A tryptophan, set in a loop between a proline and a pair of leucines, is the most distinctive residue of this site on an acetyltransferase from Thiorhodovibrio frisius. The binder is a 78-residue miniprotein. All structures and effects on binding described here are computed predictions, with no laboratory measurement behind them.

Target sequence: MLAMTACLGKARVNKDAEVTLDASALSPREAEDIAAILVSIEPWSRMDYNKQDLAKRIGTASDTDRSLSILARGRRVGLMRIREPWLLGPLISIFAVFPEYQGQGIGRRALVAFEHNGPEDWRNIWLTVSTFNQSALAFYRRCGFAQVGLLEGLVGDGWDEILMRKLHAIRCQNGDRT

Starting binder: DDTVHYELSGNAAGREYTVDITLLRSVVDRPNGLDREEIAFALFLYAIDRHIDRTNPSLARRFRRVVQRIYNRLVRRR

A model of the two together, with the target as the first chain:
């Protein structure tokens, strides 16, 4: 999810193949393989997530929740999971680049692709980040997300969550007439 | 920036939930957007939904459907 931010300023961002998002349904085996990777990285590794429950979650599509594979050079290099509609724009509930592909600017490019593909009527893009996950916080700040809230006392896990928001529309500044 | 604090409590699926929610006062700076109380309530429902999804999957779909109807009402008034 997060180690990508440490390397976003490197020139290899310009050399990597195009990063795209693929909404094709995941097979049960694909979902299991992805879940096995996710439980090995933060935040899931700290939270003792059940691999089978996570596989079921990411492999299930509904009216409101869907998985997007992050592809580079035709390979799945990560996953986004999206809840929509939410609060005048989507909630990103899972966002991870797999460990062997981290540090190559893929996460930032995946977010850019997500925003580009989104409908014009989104006003916000939302996510939460566990307070212990400082590398994710740094990454999202560099991608234009701002901390706008804090949730404490979430039952069952004992983990506090930071609410982050990116305003979706690019607007002209006051001095721009074009 | 200044913040506003909300403590929300409720019972869902036979369990008591309390969530402390702190929001920037400026979170609602956009015209025709949601107000802070609506955002806080939506986050409270989100926290419960996540917990039910983990602990009672057989109920999770029904609860999410209710929650999603509430979200849709919040959004449609905008």
């Amino acid at each position: 999810m997060l180690a990508m931010t440490a390397c976003l300023g490197k020139a290899r961002v310009n050399k990597d193949a195009e990063v795209t998002l693929d909404a094709s349904a995941l097979s049960p085996r694909e979902a299991e393989d992805i879940a096995a990777i996710l439980v090995s990285i933060e935040p899931w590794s700290r939270m003792d997530y059940n691999k089978q429950d996570l596989a079921k979650r990411i492999g299930t599509a509904s009216d409101t929740d869907r998985s997007l594979s992050i592809l580079a050079r035709g390979r799945r290099v990560g996953l986004m999971r999206i809840r929509e509609p939410w609060l005048l724009g989507p909630l990103i509930s899972i966002f991870a680049v797999f460990p062997e592909y981290q540090g190559q600017g893929i996460g930032r490019r995946a977010l850019v692709a997500f925003e580009h593909n989104g409908p014009e009527d989104w006003r916000n893009i939302w996510l939460t980040v566990s307070t212990f996950n400082q590398s994710a916080l740094a990454f999202y700040r560099r991608c234009g997300f701002a901390q706008v809230g804090l949730l404490e006392g979430l039952v069952g896990d004992g983990w506090d969550e930071i609410l982050m928001r990116k305003l979706h529309a690019i607007r002209c500044q006051n001095g721009d007439r074009t | 920036d200044d913040t506003v604090h909300y403590e929300l409590s409720g019972n869902a699926a036979g369990r008591e939930y309390t969530v402390d929610i702190t929001l920037l006062r400026s979170v609602v700076d956009r015209p025709n957007g949601l107000d802070r109380e609506e955002i806080a309530f939506a986050l409270f429902l989100y926290a419960i939904d996540r917990h039910i999804d983990r602990t009672n999957p057989s109920l999770a779909r029904r609860f999410r459907r209710v929650v999603q109807r509430i979200y849709n009402r919040l959004v449609r008034r905008r």

The binder's second strand pairs with the target backbone at Val148, Leu150 and Glu152. Its first helix lays Leu43 and Tyr46 against the target's Trp86 and forms salt bridges farther along. From the second helix, Tyr71 also reaches Trp86, while binder Leu34, in a loop, rests on target Leu87 and Leu88. Each variant carries replacements in the binder and is compared with the current lead, initially this starting design.

Arg54Ile/Tyr71Trp is a much poorer predicted binder. In the first helix, Ile54 trades a salt bridge with target Asp157 for packing against target Tyr49. Trp71 lies on target Leu87, giving up the tyrosine's hydrogen bond and packing with Trp86. Either loss could be responsible.

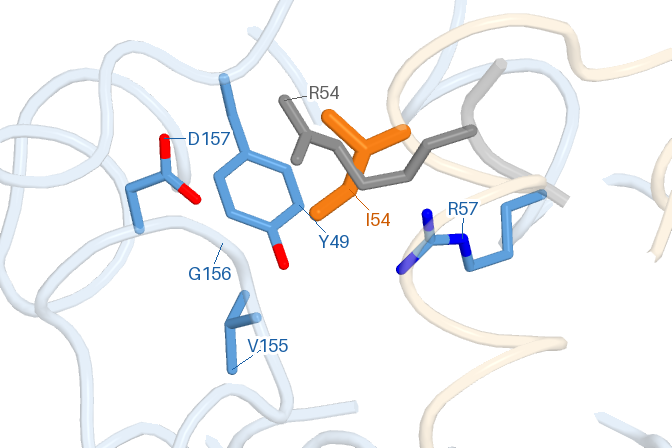
Arg54Ile near target Tyr49 and Asp157, with the old side chain gray, the new one orange and target residues blue. The close-ups each come from a single predicted structure, whose polar contacts are dashed; a bond that most other predictions lack is treated as absent in the text.

Leu34Tyr gives a poorer predicted binder. The tyrosine covers the same target leucines, 87 and 88, but binder Tyr71 loses its hydrogen bond to target Trp86. The larger ring may disturb the fit nearby.

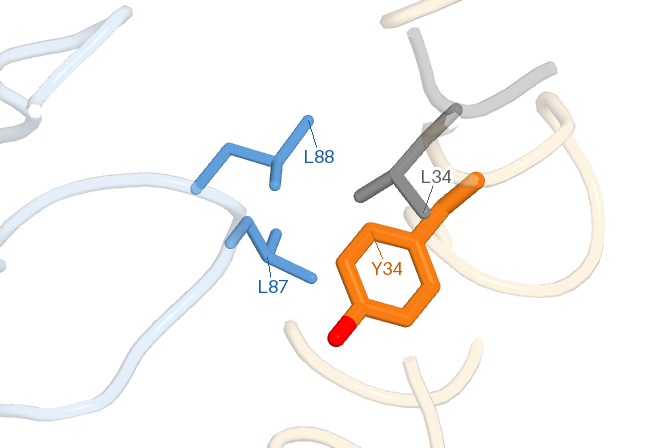
Leu34Tyr beside target Leu87 and Leu88.

With Leu24Arg/Leu34Ile, the design is a poorer predicted binder. Arg24 preserves the strand pairing at target Val148 and adds a hydrogen bond to the backbone of Gln147, while Ile34 keeps the leucine's partners. Farther away, binder Gln68 loses its hydrogen bond to the target's Pro85 backbone, and binder Arg78 leaves target Leu88. The cost cannot be assigned to either replacement.

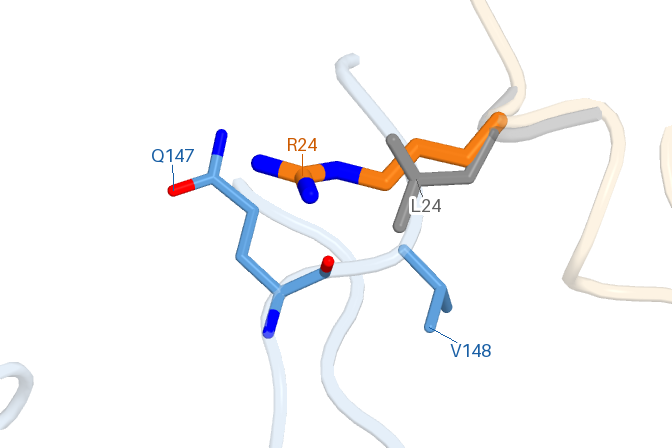
Leu24Arg with target Gln147 and Val148.

Leu43Phe leaves predicted binding about unchanged. Leucine here sits against target Trp86, Leu151 and Leu163, and phenylalanine extends that reach to Leu87, Leu91, Trp126 and Thr128. Binder Gln68 and Tyr71 lose their hydrogen bonds to the tryptophan's loop, which may cancel the benefit of broader packing.

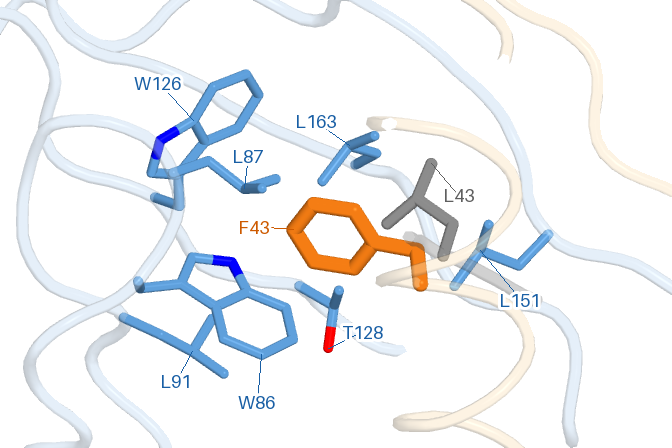
Leu43Phe among target Trp86, Leu87, Trp126, Leu151 and Leu163.

The variant Leu24Arg/Arg64His is a far poorer predicted binder. Arg24 again bonds to the target's Gln147 backbone. In the second helix, His64 replaces a positive charge close to target Arg83 with hydrogen bonds to Arg83 and Asp65. That looks favorable locally, yet the hydrogen bonds from binder Gln68 and Tyr71 disappear.

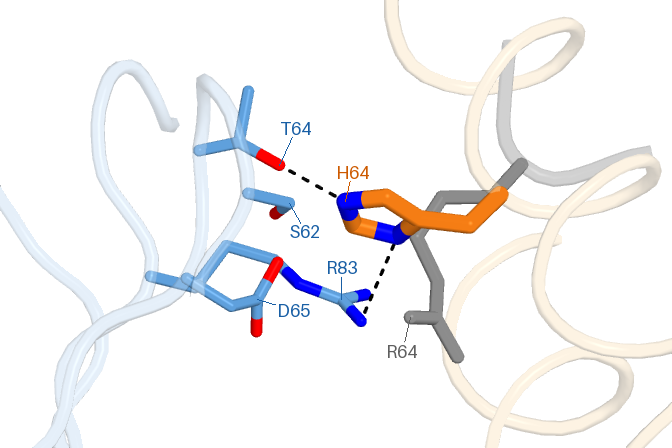
Arg64His near target Asp65 and Arg83.

Arg30Leu/Arg64Glu yields a much poorer predicted binder. Loop position 30 only grazes the target with either side chain. Glu64 exchanges one like-charge pairing for another, now with target Asp65, and binder Val27 loses its backbone hydrogen bond to target Arg165. Reversing a charge may achieve little where the target presents both signs close together.

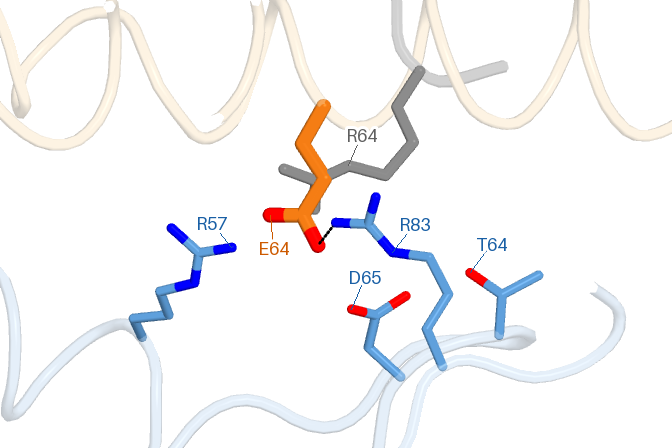
Arg64Glu near target Asp65 and Arg83.

For Arg30Gly/Arg64His, the result is a far poorer predicted binder. Gly30 has no stable target contact, His64 merely brushes target Asp65 and Arg83, and binder Val27, Gln68 and Arg78 all lose interactions. These variants suggest that binder Arg64 is useful despite its positive neighbor, although none changes it alone.

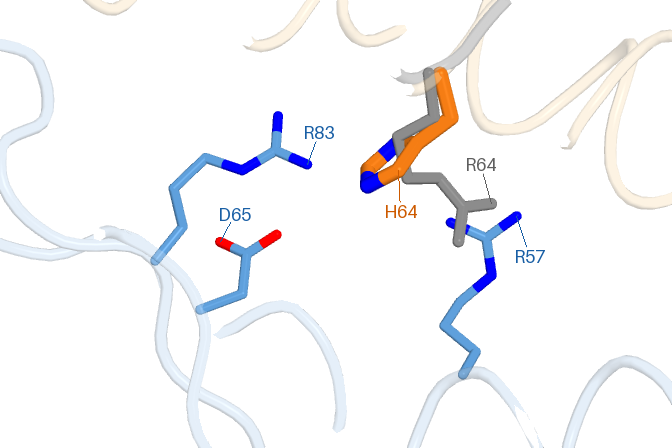
Arg64His near target Arg57, Asp65 and Arg83, with the old binder overlaid on the new pose.

Tyr71Gln makes a much poorer predicted binder. Glutamine scarcely reaches target Trp86, where tyrosine supplies both packing and a hydrogen bond. Tryptophan at this position also loses those contacts, so polarity alone or an aromatic ring alone seems insufficient.

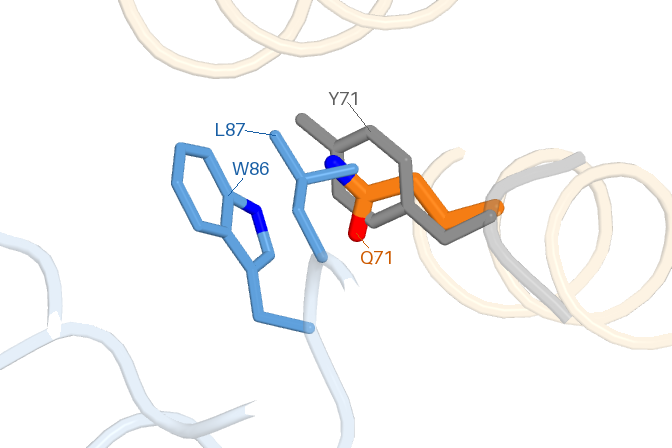
Tyr71Gln beside target Trp86 and Leu87.

Ala42Gly/Arg50Phe is a better predicted binder and becomes the current lead. Both positions lie in the first helix. Gly42 largely gives up the alanine's contact with target Leu87, while Phe50 abandons a salt bridge with target Glu161 to pack on Leu154 and Val155. Binder Arg64 now rests on target Thr64, and the hydrogen bond from binder Gln68 moves to the target's Asp63 backbone. Covering nonpolar surface plausibly pays more than the salt bridge does, but the glycine may contribute too.

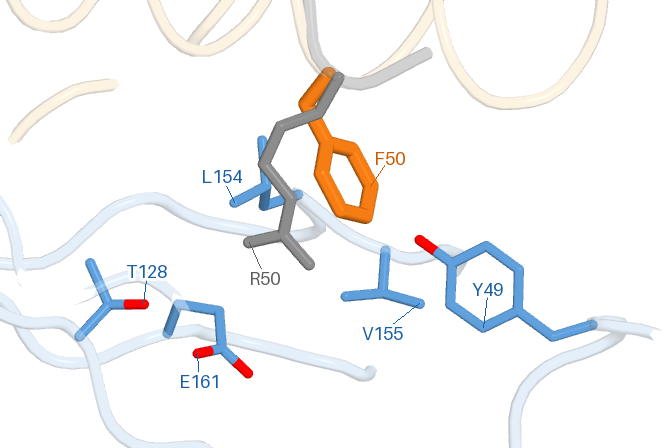
Arg50Phe with target Leu154, Val155 and Glu161.

Added to this lead, Leu43Phe gives a poorer predicted binder. The ring again spreads to target Leu87, Leu91 and Trp126, but the new contacts of binder Arg64 and Gln68 vanish. In both backgrounds, extra bulk here accompanies losses along the second helix, as though it shifts the binder's seating.

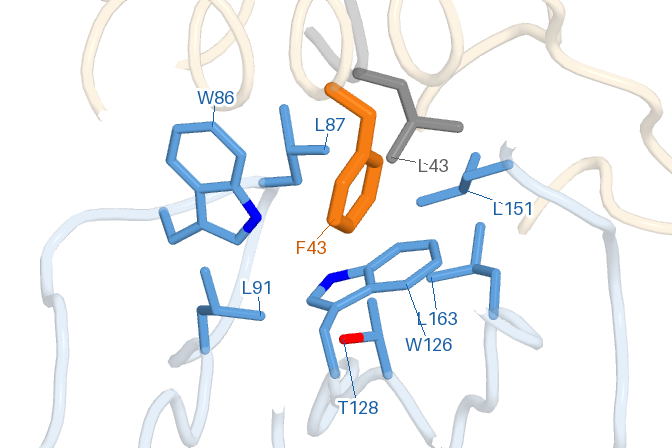
Leu43Phe with target Trp86, Leu87, Leu91 and Trp126.

Leu34Tyr, in the same background, is a far poorer predicted binder. The contacts with target Leu87 and Leu88 persist, while binder Tyr71 stops packing on target Pro85 and Trp86. Once more the disturbance appears on the same target loop, away from the replacement itself.

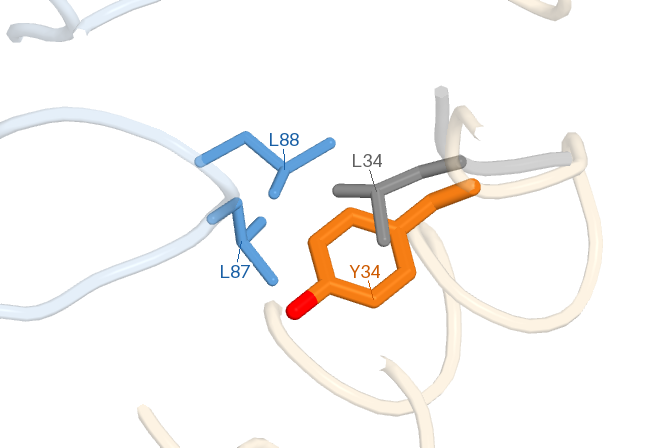
Leu34Tyr against target Leu87 and Leu88.

Combining Leu34Tyr/Asp53Glu produces a much poorer predicted binder. Tyr34 keeps its usual partners. Glu53, in the first helix, retains the salt bridge to target Arg57 and packs against it, but lacks the backbone hydrogen bond seen with aspartate. Since Leu34Tyr alone fares similarly, little can be concluded about the glutamate.

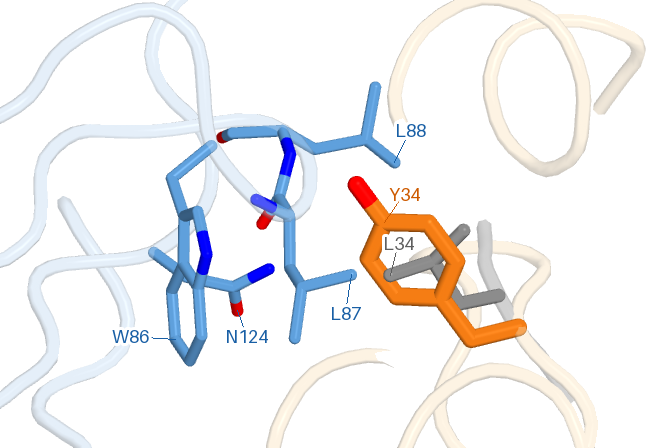
Leu34Tyr near target Trp86, Leu87, Leu88 and Asn124.

Leu24Phe results in a poorer predicted binder. The strand still pairs with target Val148, and the ring adds packing on Gln147. Elsewhere, binder Asp53 and Gln68 lose hydrogen bonds to target Arg57 and Asp63. The local contacts do not explain the decline.

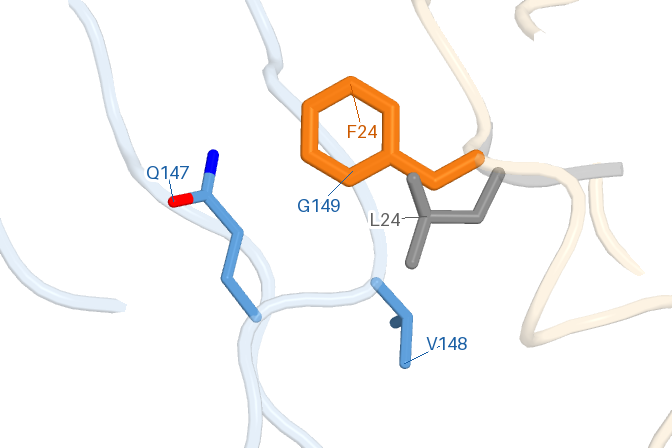
Leu24Phe alongside target Gln147, Val148 and Gly149.

The pair Leu34Tyr/Arg77Pro makes a poorer predicted binder. Tyr34 stays on the target's Leu87 and Leu88, while binder Tyr71 loses its packing on target Pro85. Position 77, at the end of the second helix, has no lasting target contact as arginine or proline. The drop is smaller than for Leu34Tyr alone, for reasons the contacts do not reveal.

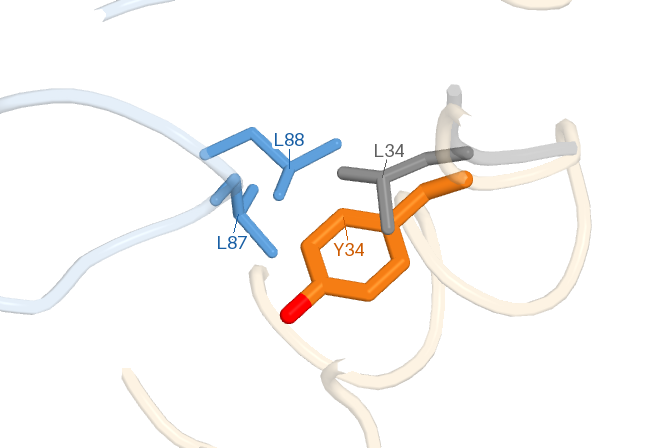
Leu34Tyr next to target Leu87 and Leu88.

Tyr46His is about as good a predicted binder as the current lead, which is retained. Histidine still packs on target Trp86 but no longer reaches Leu91. A smaller ring appears sufficient here, perhaps because the tryptophan contact matters most.

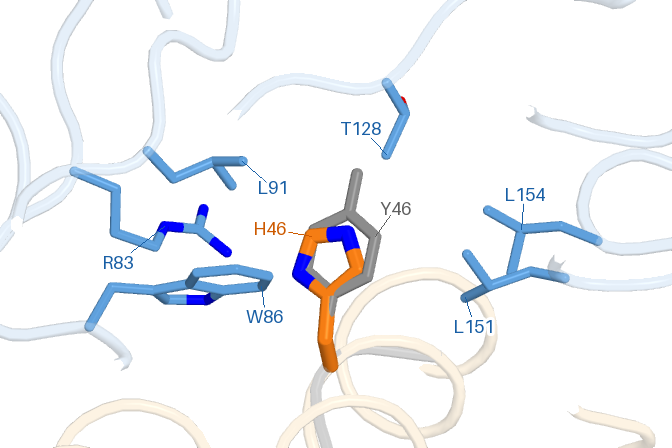
Tyr46His near target Trp86 and Leu91.

With Leu34Trp comes a far poorer predicted binder. The indole lies on the same target leucines, but binder Arg64 loses its packing on target Thr64 and its salt bridge with Asp65, and binder Arg30 approaches the like-charged target Arg165. As with tyrosine, a large ring finds no new partner and seems to unsettle other contacts.

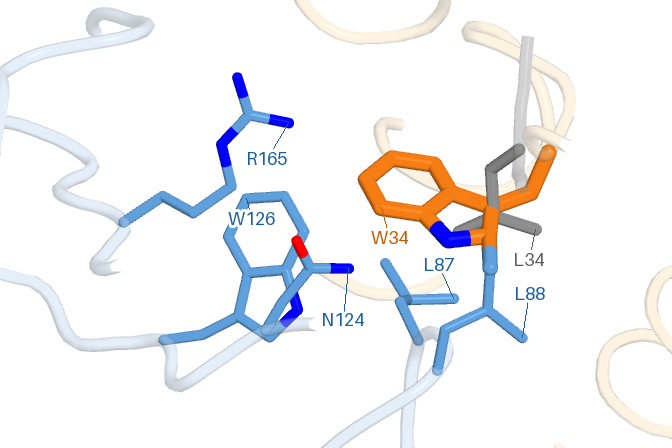
Leu34Trp with target Leu87, Leu88, Asn124 and Trp126.

Val75Asn proves a better predicted binder and takes over as the current lead. Valine, late in the second helix, only packs against target Leu88. Asparagine keeps that contact and hydrogen-bonds to the backbone of Trp86 and Leu88, while binder Asn72 settles on target Pro85. Even a loop of hydrophobic residues has polar backbone groups, and satisfying them with a compact amide probably explains the gain.

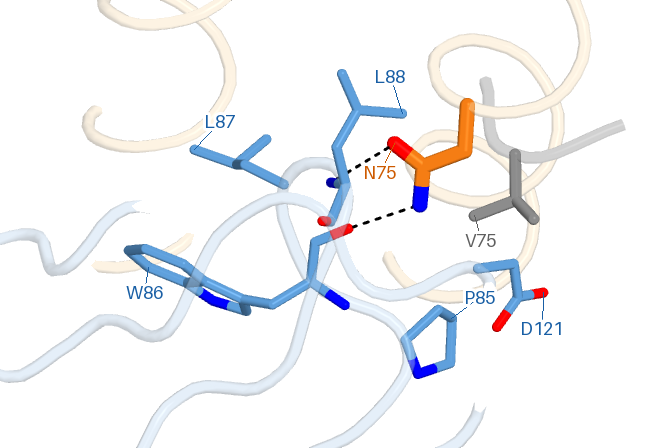
Val75Asn against target Pro85, Trp86, Leu87 and Leu88.

Thr22Ser/Pro31Glu is an essentially equal predicted binder and is not carried forward. Ser22 maintains the strand pairing with target Leu150, and Glu31 keeps the loop's backbone hydrogen bond to target Arg123. Both interactions use the binder's main chain, which may explain the tolerance.

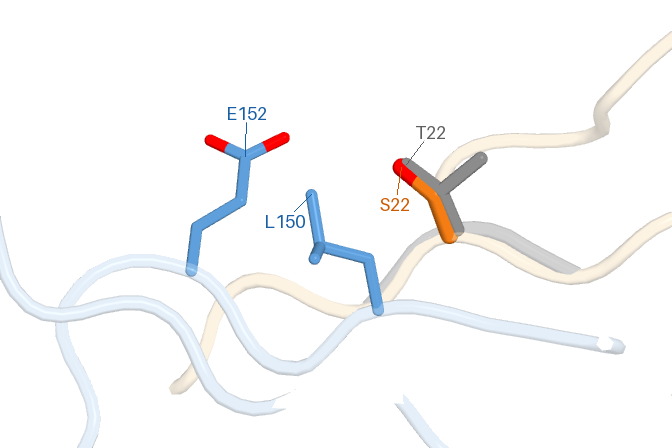
Thr22Ser beside target Leu150 and Glu152.

The best design overall is Ala42Gly/Arg50Phe/Val75Asn, a better predicted binder than the start, with a confidently modelled interface.

Final binder: DDTVHYELSGNAAGREYTVDITLLRSVVDRPNGLDREEIAFGLFLYAIDFHIDRTNPSLARRFRRVVQRIYNRLNRRR

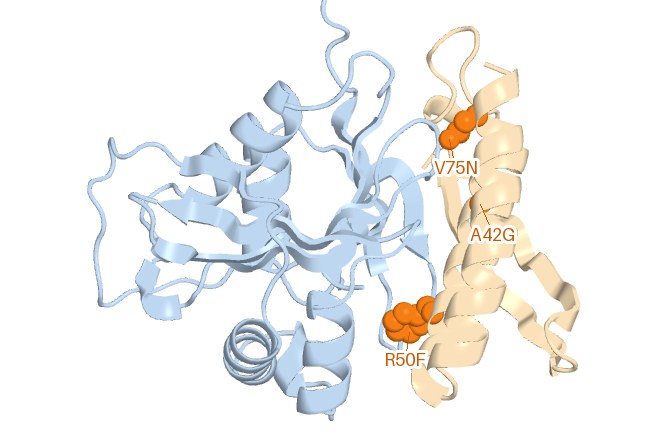
The final complex, with the target pale blue, the binder pale orange and the side chains that differ from the start as orange spheres.

The predictions favor a binder that surrounds the target's Pro85 to Leu88 loop with both packing and hydrogen bonds. On the binder, this means tyrosine at 71 for target Trp86, asparagine at 75 for the loop backbone, and a ring at 46, where tyrosine and histidine both serve. Leucine is the best-supported choice at binder positions 24, 34 and 43. Phenylalanine at binder position 50, tested only together with Gly42, suits the nonpolar patch of target Leu154 and Val155.

Around this core, the favored design pairs binder residues 20, 22 and 24 with the target backbone, and uses binder Asp49, Asp53 and Arg64 for salt bridges with target Arg83, Arg57 and Asp65, respectively. The predictions argue against large rings at binder positions 24 and 34, against replacing Tyr71 and, less firmly, against replacing Arg64. Added bulk is best avoided wherever it comes at the expense of the second helix's contacts with the tryptophan's loop and the nearby polar residues.